# Nanobody variants against ribonuclease HII

The target is ribonuclease HII from Acidobacteriota: MGVPVLSSEVETRPSCGTRYERQAWRAGHRRVAGVDEVGRGALFGPVLAGAVILNPADRIRGLQDSKRLSSQQRETLAAEIRRRALAWALGSVDAAEIDRINIYQASRLAMRKAVLELDLSPDLLLVDALRLDLPIPQVSIIHGDALSISIAAASILAKVERDALMREWDGRFPQYELARNKGYPTPAHRAKLQEHGPTPLHRRSYAPVAAAAALHSLASGGLLLPFPEGEEQRQESLADALPRRSKSPIFSDSNSR

The starting nanobody, numbered sequentially along the chain: QVQLVESGGGLVQPGGSLRLSCAASGFDFDEEIMNWVRQPPGKGLEWVSDINPDTGSTTYADSVEGRFTIIRDNDKKMVYLQMTSLKTEDTAVYYCARGLKVSTPGGTSFPFDYEGQGTQVTVSS

A model of the two together, with the target as the first chain:
């Protein structure tokens, strides 16, 4: 009589596998890249994308939806992907650019950057949900990170790197607890925004950030203020600071100095 | 050895309903995205709908959305197209096909891996 186990496990959890990759291979594609982004809903920091060409002859086990993995499982898989994939790369679009072009275009741009940074030119893209402005043939897959191991691998790399960046920024802006909230709009993060105002790395186009910025402008009382804190020190774009480790076993950095 | 056999076509009045069937054999049906495509008289092939084998997710051409429903039965290796509110512009030979819908700069490529003989649908008052 354990009916709940059968109905919930079978109906809600499609398997992450190779069926999209196998169909692409049958159609003659050889360098199939999975593409995904992370950080679309965050208030702080960049949207980050990954692009990965897996090695069909060297199967990495355990690839699945990154949100179902523990932090340690994601780290372990990310290391395996970097070591065993034929190629991988990351792309980033920072908060200022997100504000300028909106998050939808910023996500597409981050994904485009990740694809263009690959050491091997893909002949097909498997893209999570979006369509990219690239001449490469592509298949958009809704919930692709749960269905395609290539998209899952890209998602894992992007997630691990973005979480690491949030831990690094937590050191510079400890008042926002970025290591815990990863820049997302938790009640605690919203409270810290109200208390301290936004940083230069907050996305000013997002409603909670805009509201906090307006509050702090009014709280300054108007006239006779010192320079606005919004005229902050220039910070390097996270895109410029990302490791440039697009690695293929053939063209890895181990062959270069 | 791949076979796709369409059936269920016929003559119907505008506003009528019809259900098309596609019997599949010779490949791993449970792992394939399946499609319906159609060829109106004197025109090229036109994509109608697809259905994902693992999620059951479906998509439809704008011209048929809300009127047509694609269904699959993995146990029987069957794909169906339930058509309602039929219009004269739905007159065509209907085919089922496997493959992926691929986007390119020149547009969307339609997934024709193999086609049967099709089944004729005629909508006439």
């Amino acid at each position: 009589m354990g009916v709940p186990v059968l109905s919930s496990e079978v109906e809600t959890r499609p398997s992450c596998g190779t069926r999209y990759e196998r169909q692409a291979w049958r159609a003659g594609h050889r360098r199939v890249a999975g593409v995904d982004e992370v950080g679309r809903g965050a208030l702080f920091g960049p949207v980050l994308a990954g692009a990965v060409i897996l090695n069909p002859a060297d199967r990495i086990r355990g690839l699945q939806d990154s949100k179902r993995l523990s932090s340690q499982q994601r780290e372990t898989l990310a290391a395996e992907i970097r070591r065993r994939a034929l190629a991988w790369a990351l792309g980033s679009v920072d908060a200022a650019e997100i504000d300028r072009i909106n998050i939808y275009q910023a996500s597409r741009l981050a994904m485009r950057k990740a694809v263009l940074e690959l050491d091997l030119s893909p002949d097909l893209l498997l893209v999570d949900a979006l369509r990219l402005d690239l001449p490469i043939p592509q298949v958009s897959i809704i919930h692709g990170d749960a269905l395609s191991i290539s998209i899952a691998a890209a998602s894992i790399l992007a997630k691990v790197e973005r979480d690491a960046l949030m831990r690094e920024w937590d050191g510079r802006f400890p008042q926002y607890e970025l290591a815990r909230n990863k820049g997302y709009p938790t009640p605690a993060h919203r409270a810290k925004l109200q208390e301290h105002g936004p940083t230069p790395l907050h996305r000013r186009s997002y409603a909670p950030v805009a509201a906090a910025a307006a509050l702090h402008s009014l709280a300054s009382g108007g006239l006779l203020l010192p320079f606005p804190e919004g005229e902050e020190q220039r910070q390097e774009s996270l895109a410029d600071a990302l490791p440039r480790r697009s690695k293929s076993p053939i063209f890895s950095d181990s062959n270069s100095r | 050895q791949v076979q796709l056999v369409e059936s269920g076509g016929g003559l119907v009045q505008p506003g009528g309903s019809l259900r098309l069937s596609c019997a599949a054999s010779g490949f791993d049906f449970d792992e394939e995205i399946m499609n319906w495509v159609r060829q109106p008289p004197g025109k090229g092939l036109e994509w109608v709908s697809d259905i994902n084998p693992d999620t059951g997710s479906t998509t439809y051409a704008d011209s048929v959305e809300g009127r047509f429903t694609i269904i699959r039965d993995n146990d029987k290796k069957m794909v169906y197209l339930q058509m309602t509110s039929l219009k004269t512009e739905d007159t065509a030979v209907y085919y089922c096909a496997r493959g992926l819908k691929v986007s390119t700069p020149g547009g969307t490529s339609f997934p024709f891996d193999y086609e049967g003989q099709g089944t004729q649908v005629t909508v006439s008052s």

All structures and binding effects here come from computed models of the complex, not from measurements.

## Thr55→Phe/Ser103→Asp

Binder Thr55 rests against target Pro14 and Leu147, while binder Ser103 hydrogen-bonds to target Gln138, backbone to backbone. With both edits, predicted binding is essentially unchanged, so the starting sequence remains the working design.

Asp103 keeps the backbone bond and reaches target Arg131, but Phe55 leaves Leu147, and binder Asp54 loses its packing with target Arg19. Gains and losses may cancel.

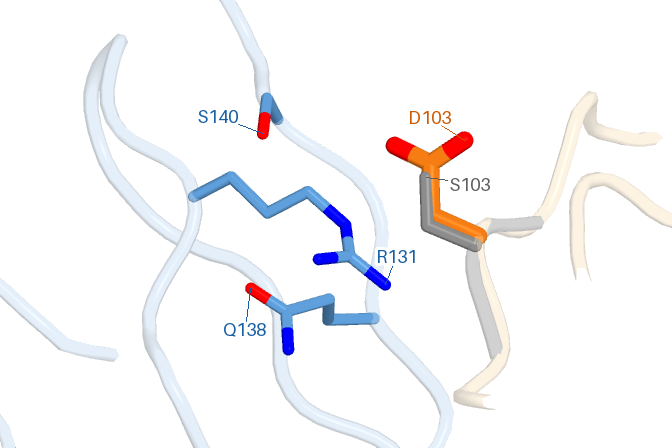
Ser103→Asp, with the old side chain in gray, the new one in orange, and target Arg131, Gln138 and Ser140 in blue. Each close-up shows one of several predicted models, with close polar atoms joined by dashes; the discussion ignores those that don't recur across predictions.

## Phe112→Ser

Binder Phe112 makes no consistent contact with the target. Serine is predicted to improve binding, and this becomes the working design.

Ser112 has no steady partner either, but packing appears elsewhere: binder Glu31, Glu32 and Asp54 meet target Arg19, Gln23 and Leu147, respectively. The effect is probably indirect, with removal of the ring letting the binding loops settle.

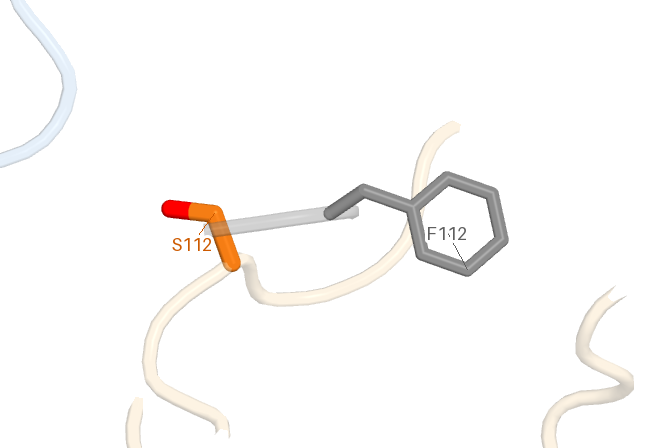
Phe112→Ser, with no target residue near enough to draw.

## Asp54→Ile/Ser103→Tyr

Binder Asp54 forms a salt bridge with target Arg19 and lies against it and Leu147. Binder Ser103 now touches target Arg131 while bonding to the Gln138 backbone. Predicted affinity increases, and both edits are carried forward.

In a shifted pose, Ile54 packs against target Leu6 and Arg19. Tyr103 retains serine's contacts and adds packing with Gln138. Extra nonpolar contact may outweigh the lost salt bridge, though neither edit can be credited alone.

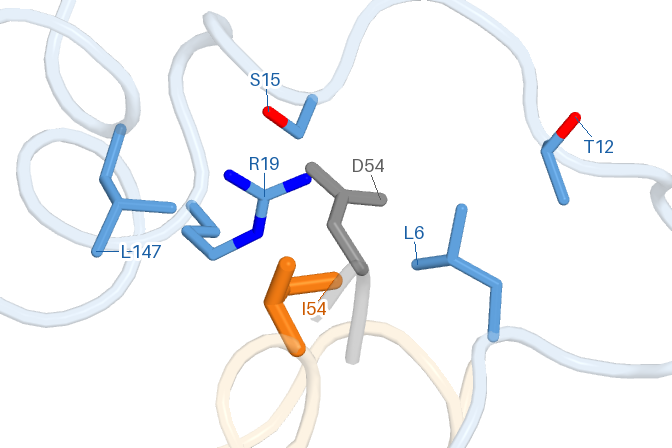
Asp54→Ile among target Leu6, Ser15, Arg19 and Leu147.

## Leu100→Asn

Binder Leu100 nestles among target Tyr20, Gln23 and Val139. Predicted binding is greatly reduced, and leucine stays.

The variant yields no reliable model of the complex. Leucine spans a largely nonpolar patch between a target helix and strand, where an amide would probably shed water without finding good hydrogen-bond partners.

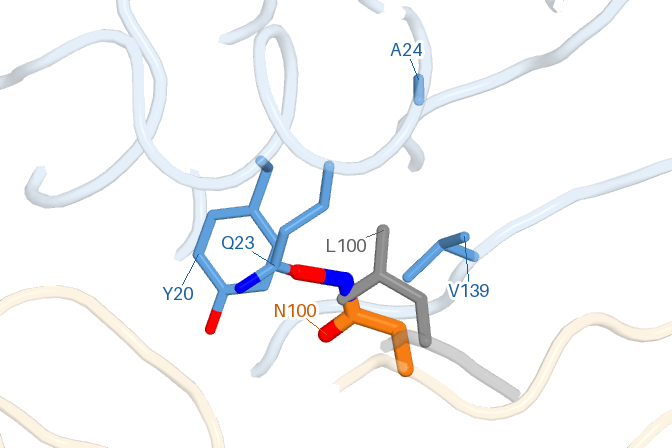
Leu100→Asn beside target Tyr20, Gln23, Ala24 and Val139.

## Pro111→Ile

Binder Pro111 has no regular partner on the target. Isoleucine is predicted to improve binding and joins the working design.

Ile111 reaches target Ala27 and Leu124, and the binder repositions. Target Gln23 gains hydrogen bonds from binder Glu32 and the Ile33 backbone, although some packing elsewhere is lost, including binder Val102 against Leu124. A branched hydrocarbon likely suits this nonpolar spot, and removing proline may also free the loop.

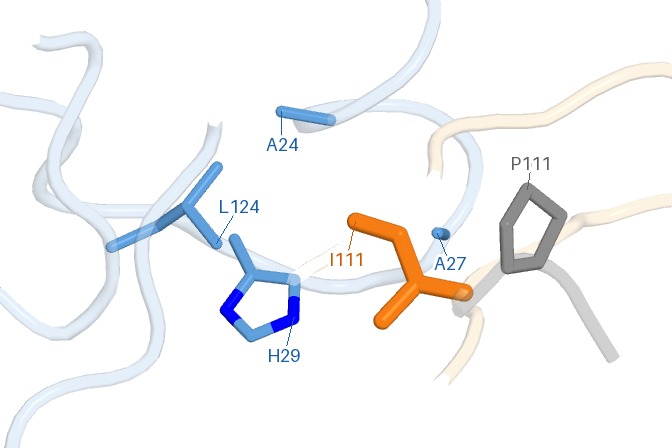
Pro111→Ile near target Ala24, Ala27, His29 and Leu124, with the old binder laid onto the new pose.

## Glu31→Arg/Arg98→Asn

Binder Glu31 forms salt bridges with target Arg13 and Arg19, while binder Arg98 lies against target Arg26 despite their like charges. Predicted affinity decreases, so neither edit is kept.

Arg31 puts positive charge beside Arg13 and Arg19, and Asn98 only grazes target Gln23. As the pose moves, binder Glu32 switches its salt bridge from Arg26 to Arg19, and binder Asn52 loses its hydrogen bond to target Tyr20. Repulsion is a plausible cause, but losing Arg98's packing could contribute.

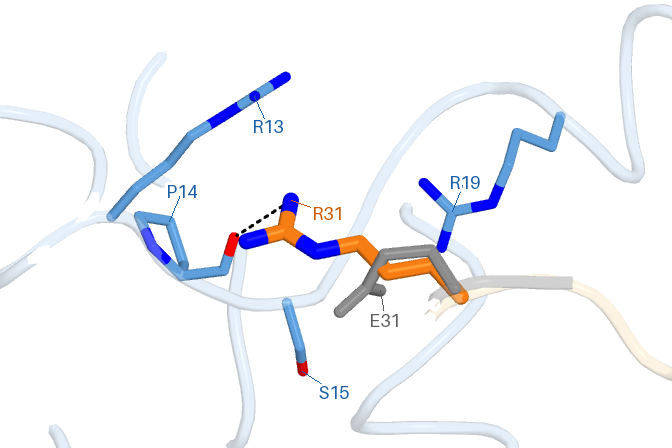
Glu31→Arg near target Arg13, Pro14 and Arg19, with the old binder laid onto the new pose.

## Leu100→Phe

In the working design, Leu100 still contacts target Tyr20, Gln23 and Val139. Phenylalanine is predicted to impair binding severely and is dropped.

The ring touches the same residues, but the pose changes, and binder Ile54, Arg98 and Ile111 lose their packing with target Ser15, Arg26 and Ala27, respectively. Together with the asparagine result, this suggests that the site needs leucine's shape as well as its hydrophobicity.

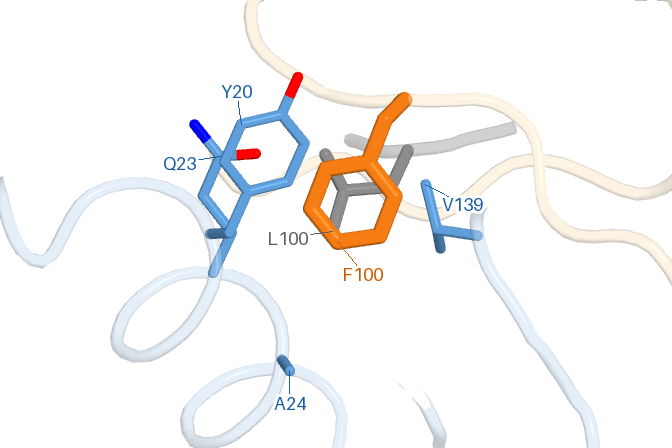
Leu100→Phe beside target Tyr20, Gln23, Ala24 and Val139.

## Val102→Thr

Binder Val102 only brushes target Leu124, Gln138 and Val139 at this stage. Predicted binding is about the same, and valine remains.

Thr102 packs against target Pro137, which binder Thr104 gives up, while binder Pro105 moves from target Pro135 to Asp133 and Leu134. Threonine shares valine's branched shape, which probably explains why it is tolerated.

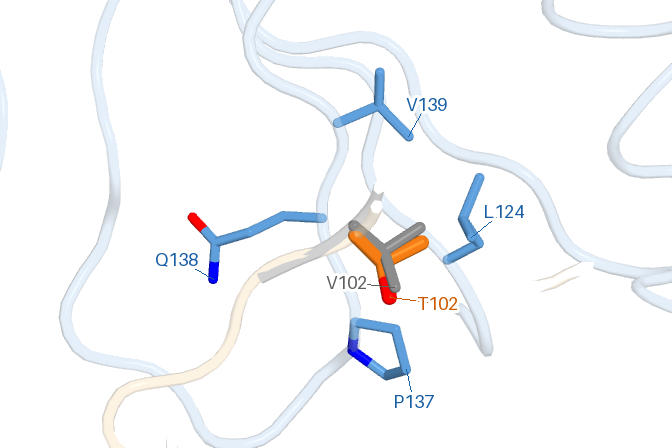
Val102→Thr next to target Leu124, Pro137, Gln138 and Val139.

## Pro53→Gly/Tyr103→Pro

Binder Pro53 makes glancing contact with target Arg19, and binder Tyr103 touches target Arg131 and bonds to the Gln138 backbone. Predicted affinity decreases sharply, leaving the working design as it was.

No dependable pose emerges. Proline lacks a backbone NH and could disrupt pairing with the target strand, while glycine could loosen its own loop. The two effects cannot be separated here.

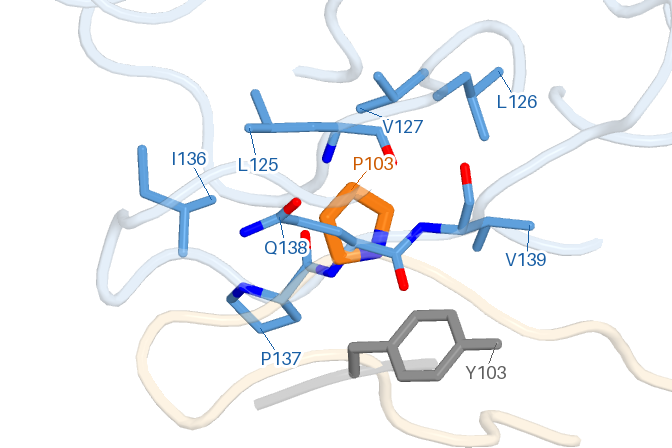
Tyr103→Pro near target Pro137, Gln138 and Val139, with the variant laid onto the earlier pose.

## Ile54→Trp/Gly99→Gln

Binder Ile54 sits against target Ser15 and Arg19, and the backbone of binder Gly99 hydrogen-bonds to target Gln23. The pair is predicted to impair binding greatly and is discarded.

The variant cannot be placed on the target with confidence. Both edits add bulk close to the target surface, so crowding at either position is a reasonable guess.

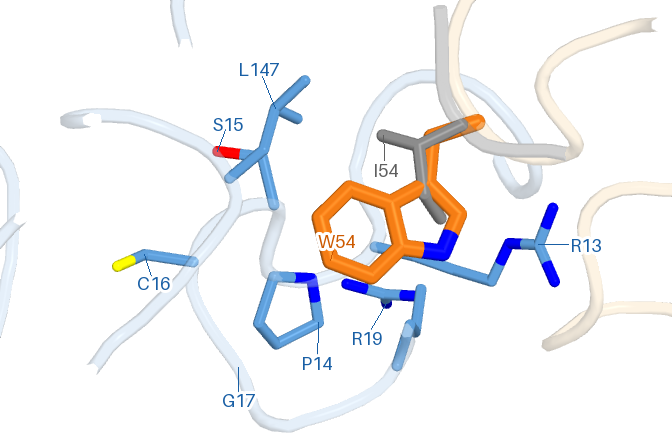
Ile54→Trp near target Ser15, Arg19 and Leu147, with the variant laid onto the earlier pose.

## Glu32→Asn

Binder Glu32 makes a hydrogen bond to target Gln23 and a salt bridge with target Arg26. Predicted binding is improved, and the working design takes on asparagine.

Asn32 packs against Gln23 and hydrogen-bonds to Arg26, while binder Glu31 gains a salt bridge with target Arg22. The shorter amide may fit this helix better and help its neighbor reach another charged partner.

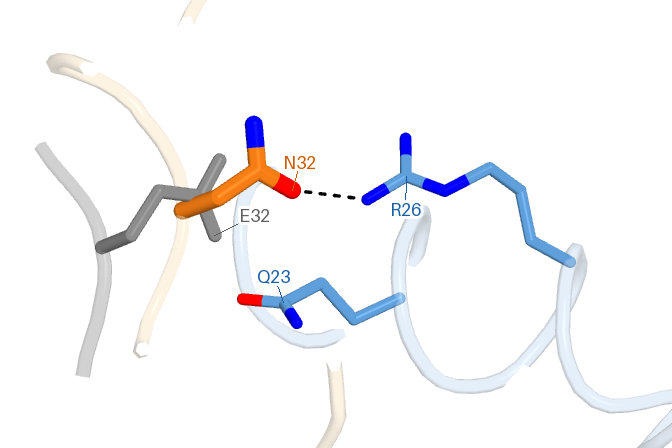
Glu32→Asn beside target Gln23 and Arg26.

## Val102→Ser

Binder Val102 now rests on target Pro137 and Gln138. With serine, predicted affinity decreases, and the edit is set aside.

Ser102 merely skims target Gln138 and Val139, and binder Leu100 loses its packing with target Ala24. Since threonine is tolerated, the missing branch is a likelier cause than the hydroxyl.

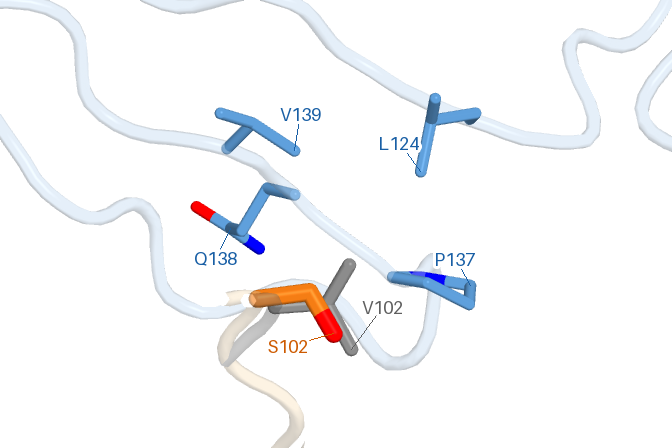
Val102→Ser next to target Leu124, Pro137, Gln138 and Val139.

## Ser112→Met

Binder Ser112 lightly touches target Ala27. Methionine is predicted to impair binding greatly, so serine stays.

Met112 makes the same faint contact, while binder Ile111 comes away from target Leu124. Serine outranks both phenylalanine and methionine, suggesting that hydrophobic bulk here disturbs how the loop sits.

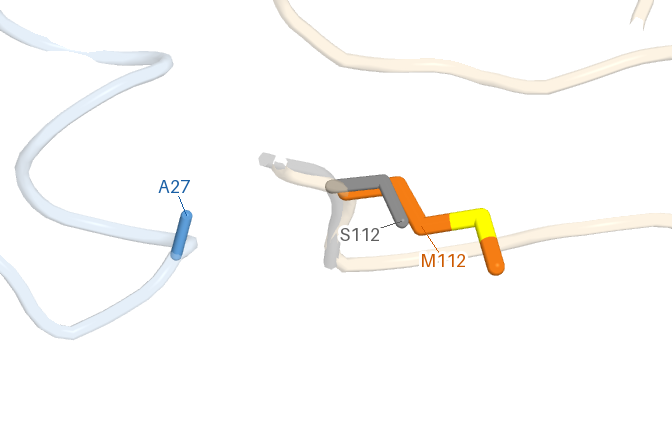
Ser112→Met near target Ala27.

## Asp113→Tyr

Binder Asp113 lies against target Arg26 and forms a salt bridge with it. Predicted binding is sharply reduced, and aspartate is retained.

There is no trustworthy pose to inspect. Tyrosine removes the charge and adds a large ring, and it may also leave the repulsion between binder Arg98 and target Arg26 uncompensated.

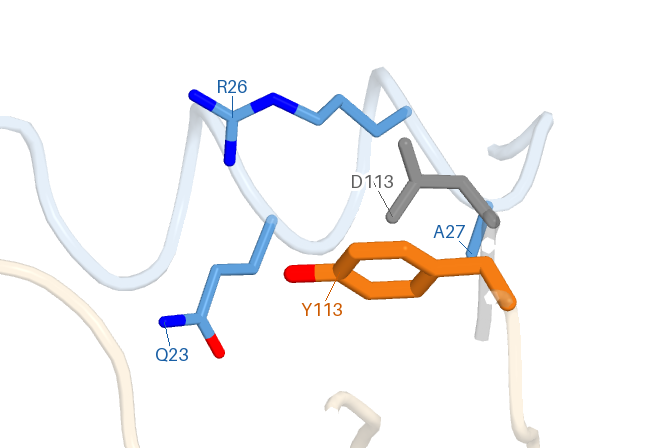
Asp113→Tyr beside target Gln23, Arg26 and Ala27.

## Asp113→Glu

This edit lengthens binder Asp113, the salt-bridge partner of target Arg26, by one methylene. Predicted affinity decreases steeply, and the working design keeps aspartate.

Glu113 preserves the bridge and even adds a hydrogen bond and packing with target Gln23. However, binder Arg98 and Ile111 lose their packing with target Arg26 and Leu124, respectively. The longer chain may displace its neighbors, so charge alone appears insufficient.

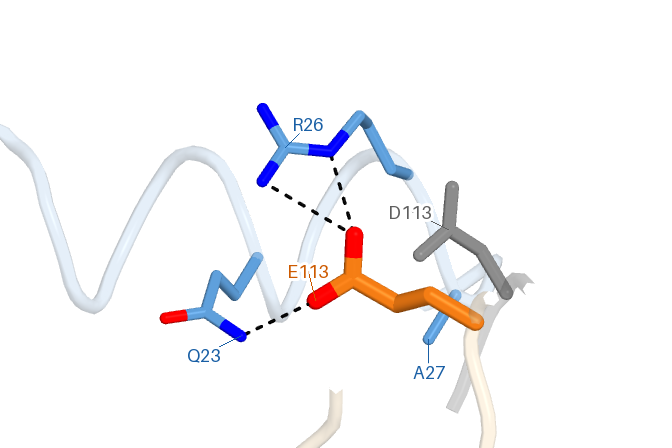
Asp113→Glu beside target Gln23, Arg26 and Ala27.

## Val102→Asn

Binder Val102 contacts target Pro137 and Gln138. Asparagine is predicted to impair binding severely and is not adopted.

The model finds no convincing pose. Across the variants at this position, the likely preference is for branching at the beta carbon, which favors an extended backbone and could support the neighboring bond to Gln138.

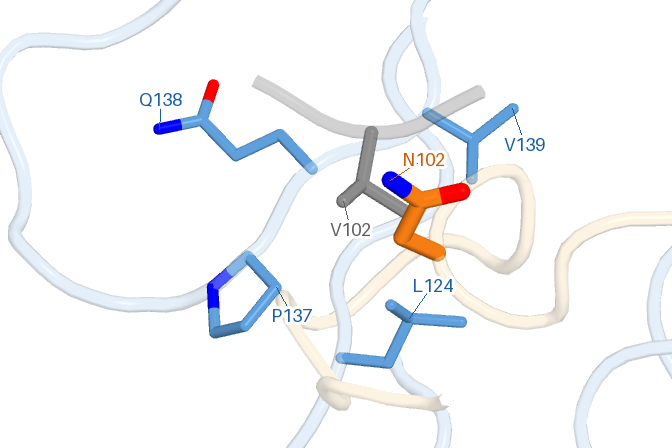
Val102→Asn near target Leu124, Pro137, Gln138 and Val139, with the variant laid onto the earlier pose.

## The final design and what the target favors

The best design carries Glu32→Asn/Asp54→Ile/Ser103→Tyr/Pro111→Ile/Phe112→Ser. Its predicted binding is greatly improved over the start, and its interface is modelled with confidence.

Its sequence is: QVQLVESGGGLVQPGGSLRLSCAASGFDFDENIMNWVRQPPGKGLEWVSDINPITGSTTYADSVEGRFTIIRDNDKKMVYLQMTSLKTEDTAVYYCARGLKVYTPGGTSFISDYEGQGTQVTVSS

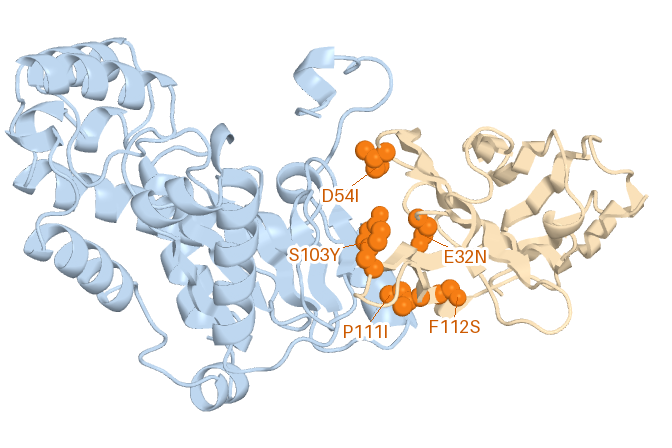
The final complex, with the target in pale blue, the binder in pale orange and the edited side chains as orange spheres.

The predictions favor well-fitted aliphatic side chains at the core: binder Leu100 against target Tyr20, Gln23, Ala24 and Val139, and binder Ile111 against target Ala27 and Leu124. Along the target strand, they favor valine or threonine at binder position 102 and a residue at 103 whose backbone can pair with Gln138. Tyrosine does well there in combination with binder Ile54.

Facing the arginine-rich target helix, the preferred binder residues are Glu31 for Arg19 and Arg22, and neutral Asn32 plus the short acid Asp113 for Arg26. The backbones of binder Ile33 and Gly99 hold target Gln23.

The predictions disfavor an amide or aromatic ring at binder position 100, serine or asparagine at 102, bulk at 112 and larger residues at 113, even an acidic one. Arginine at 31, glycine at 53, tryptophan at 54, asparagine at 98, glutamine at 99 and proline at 103 also warrant caution, though each appears only within a pair of edits.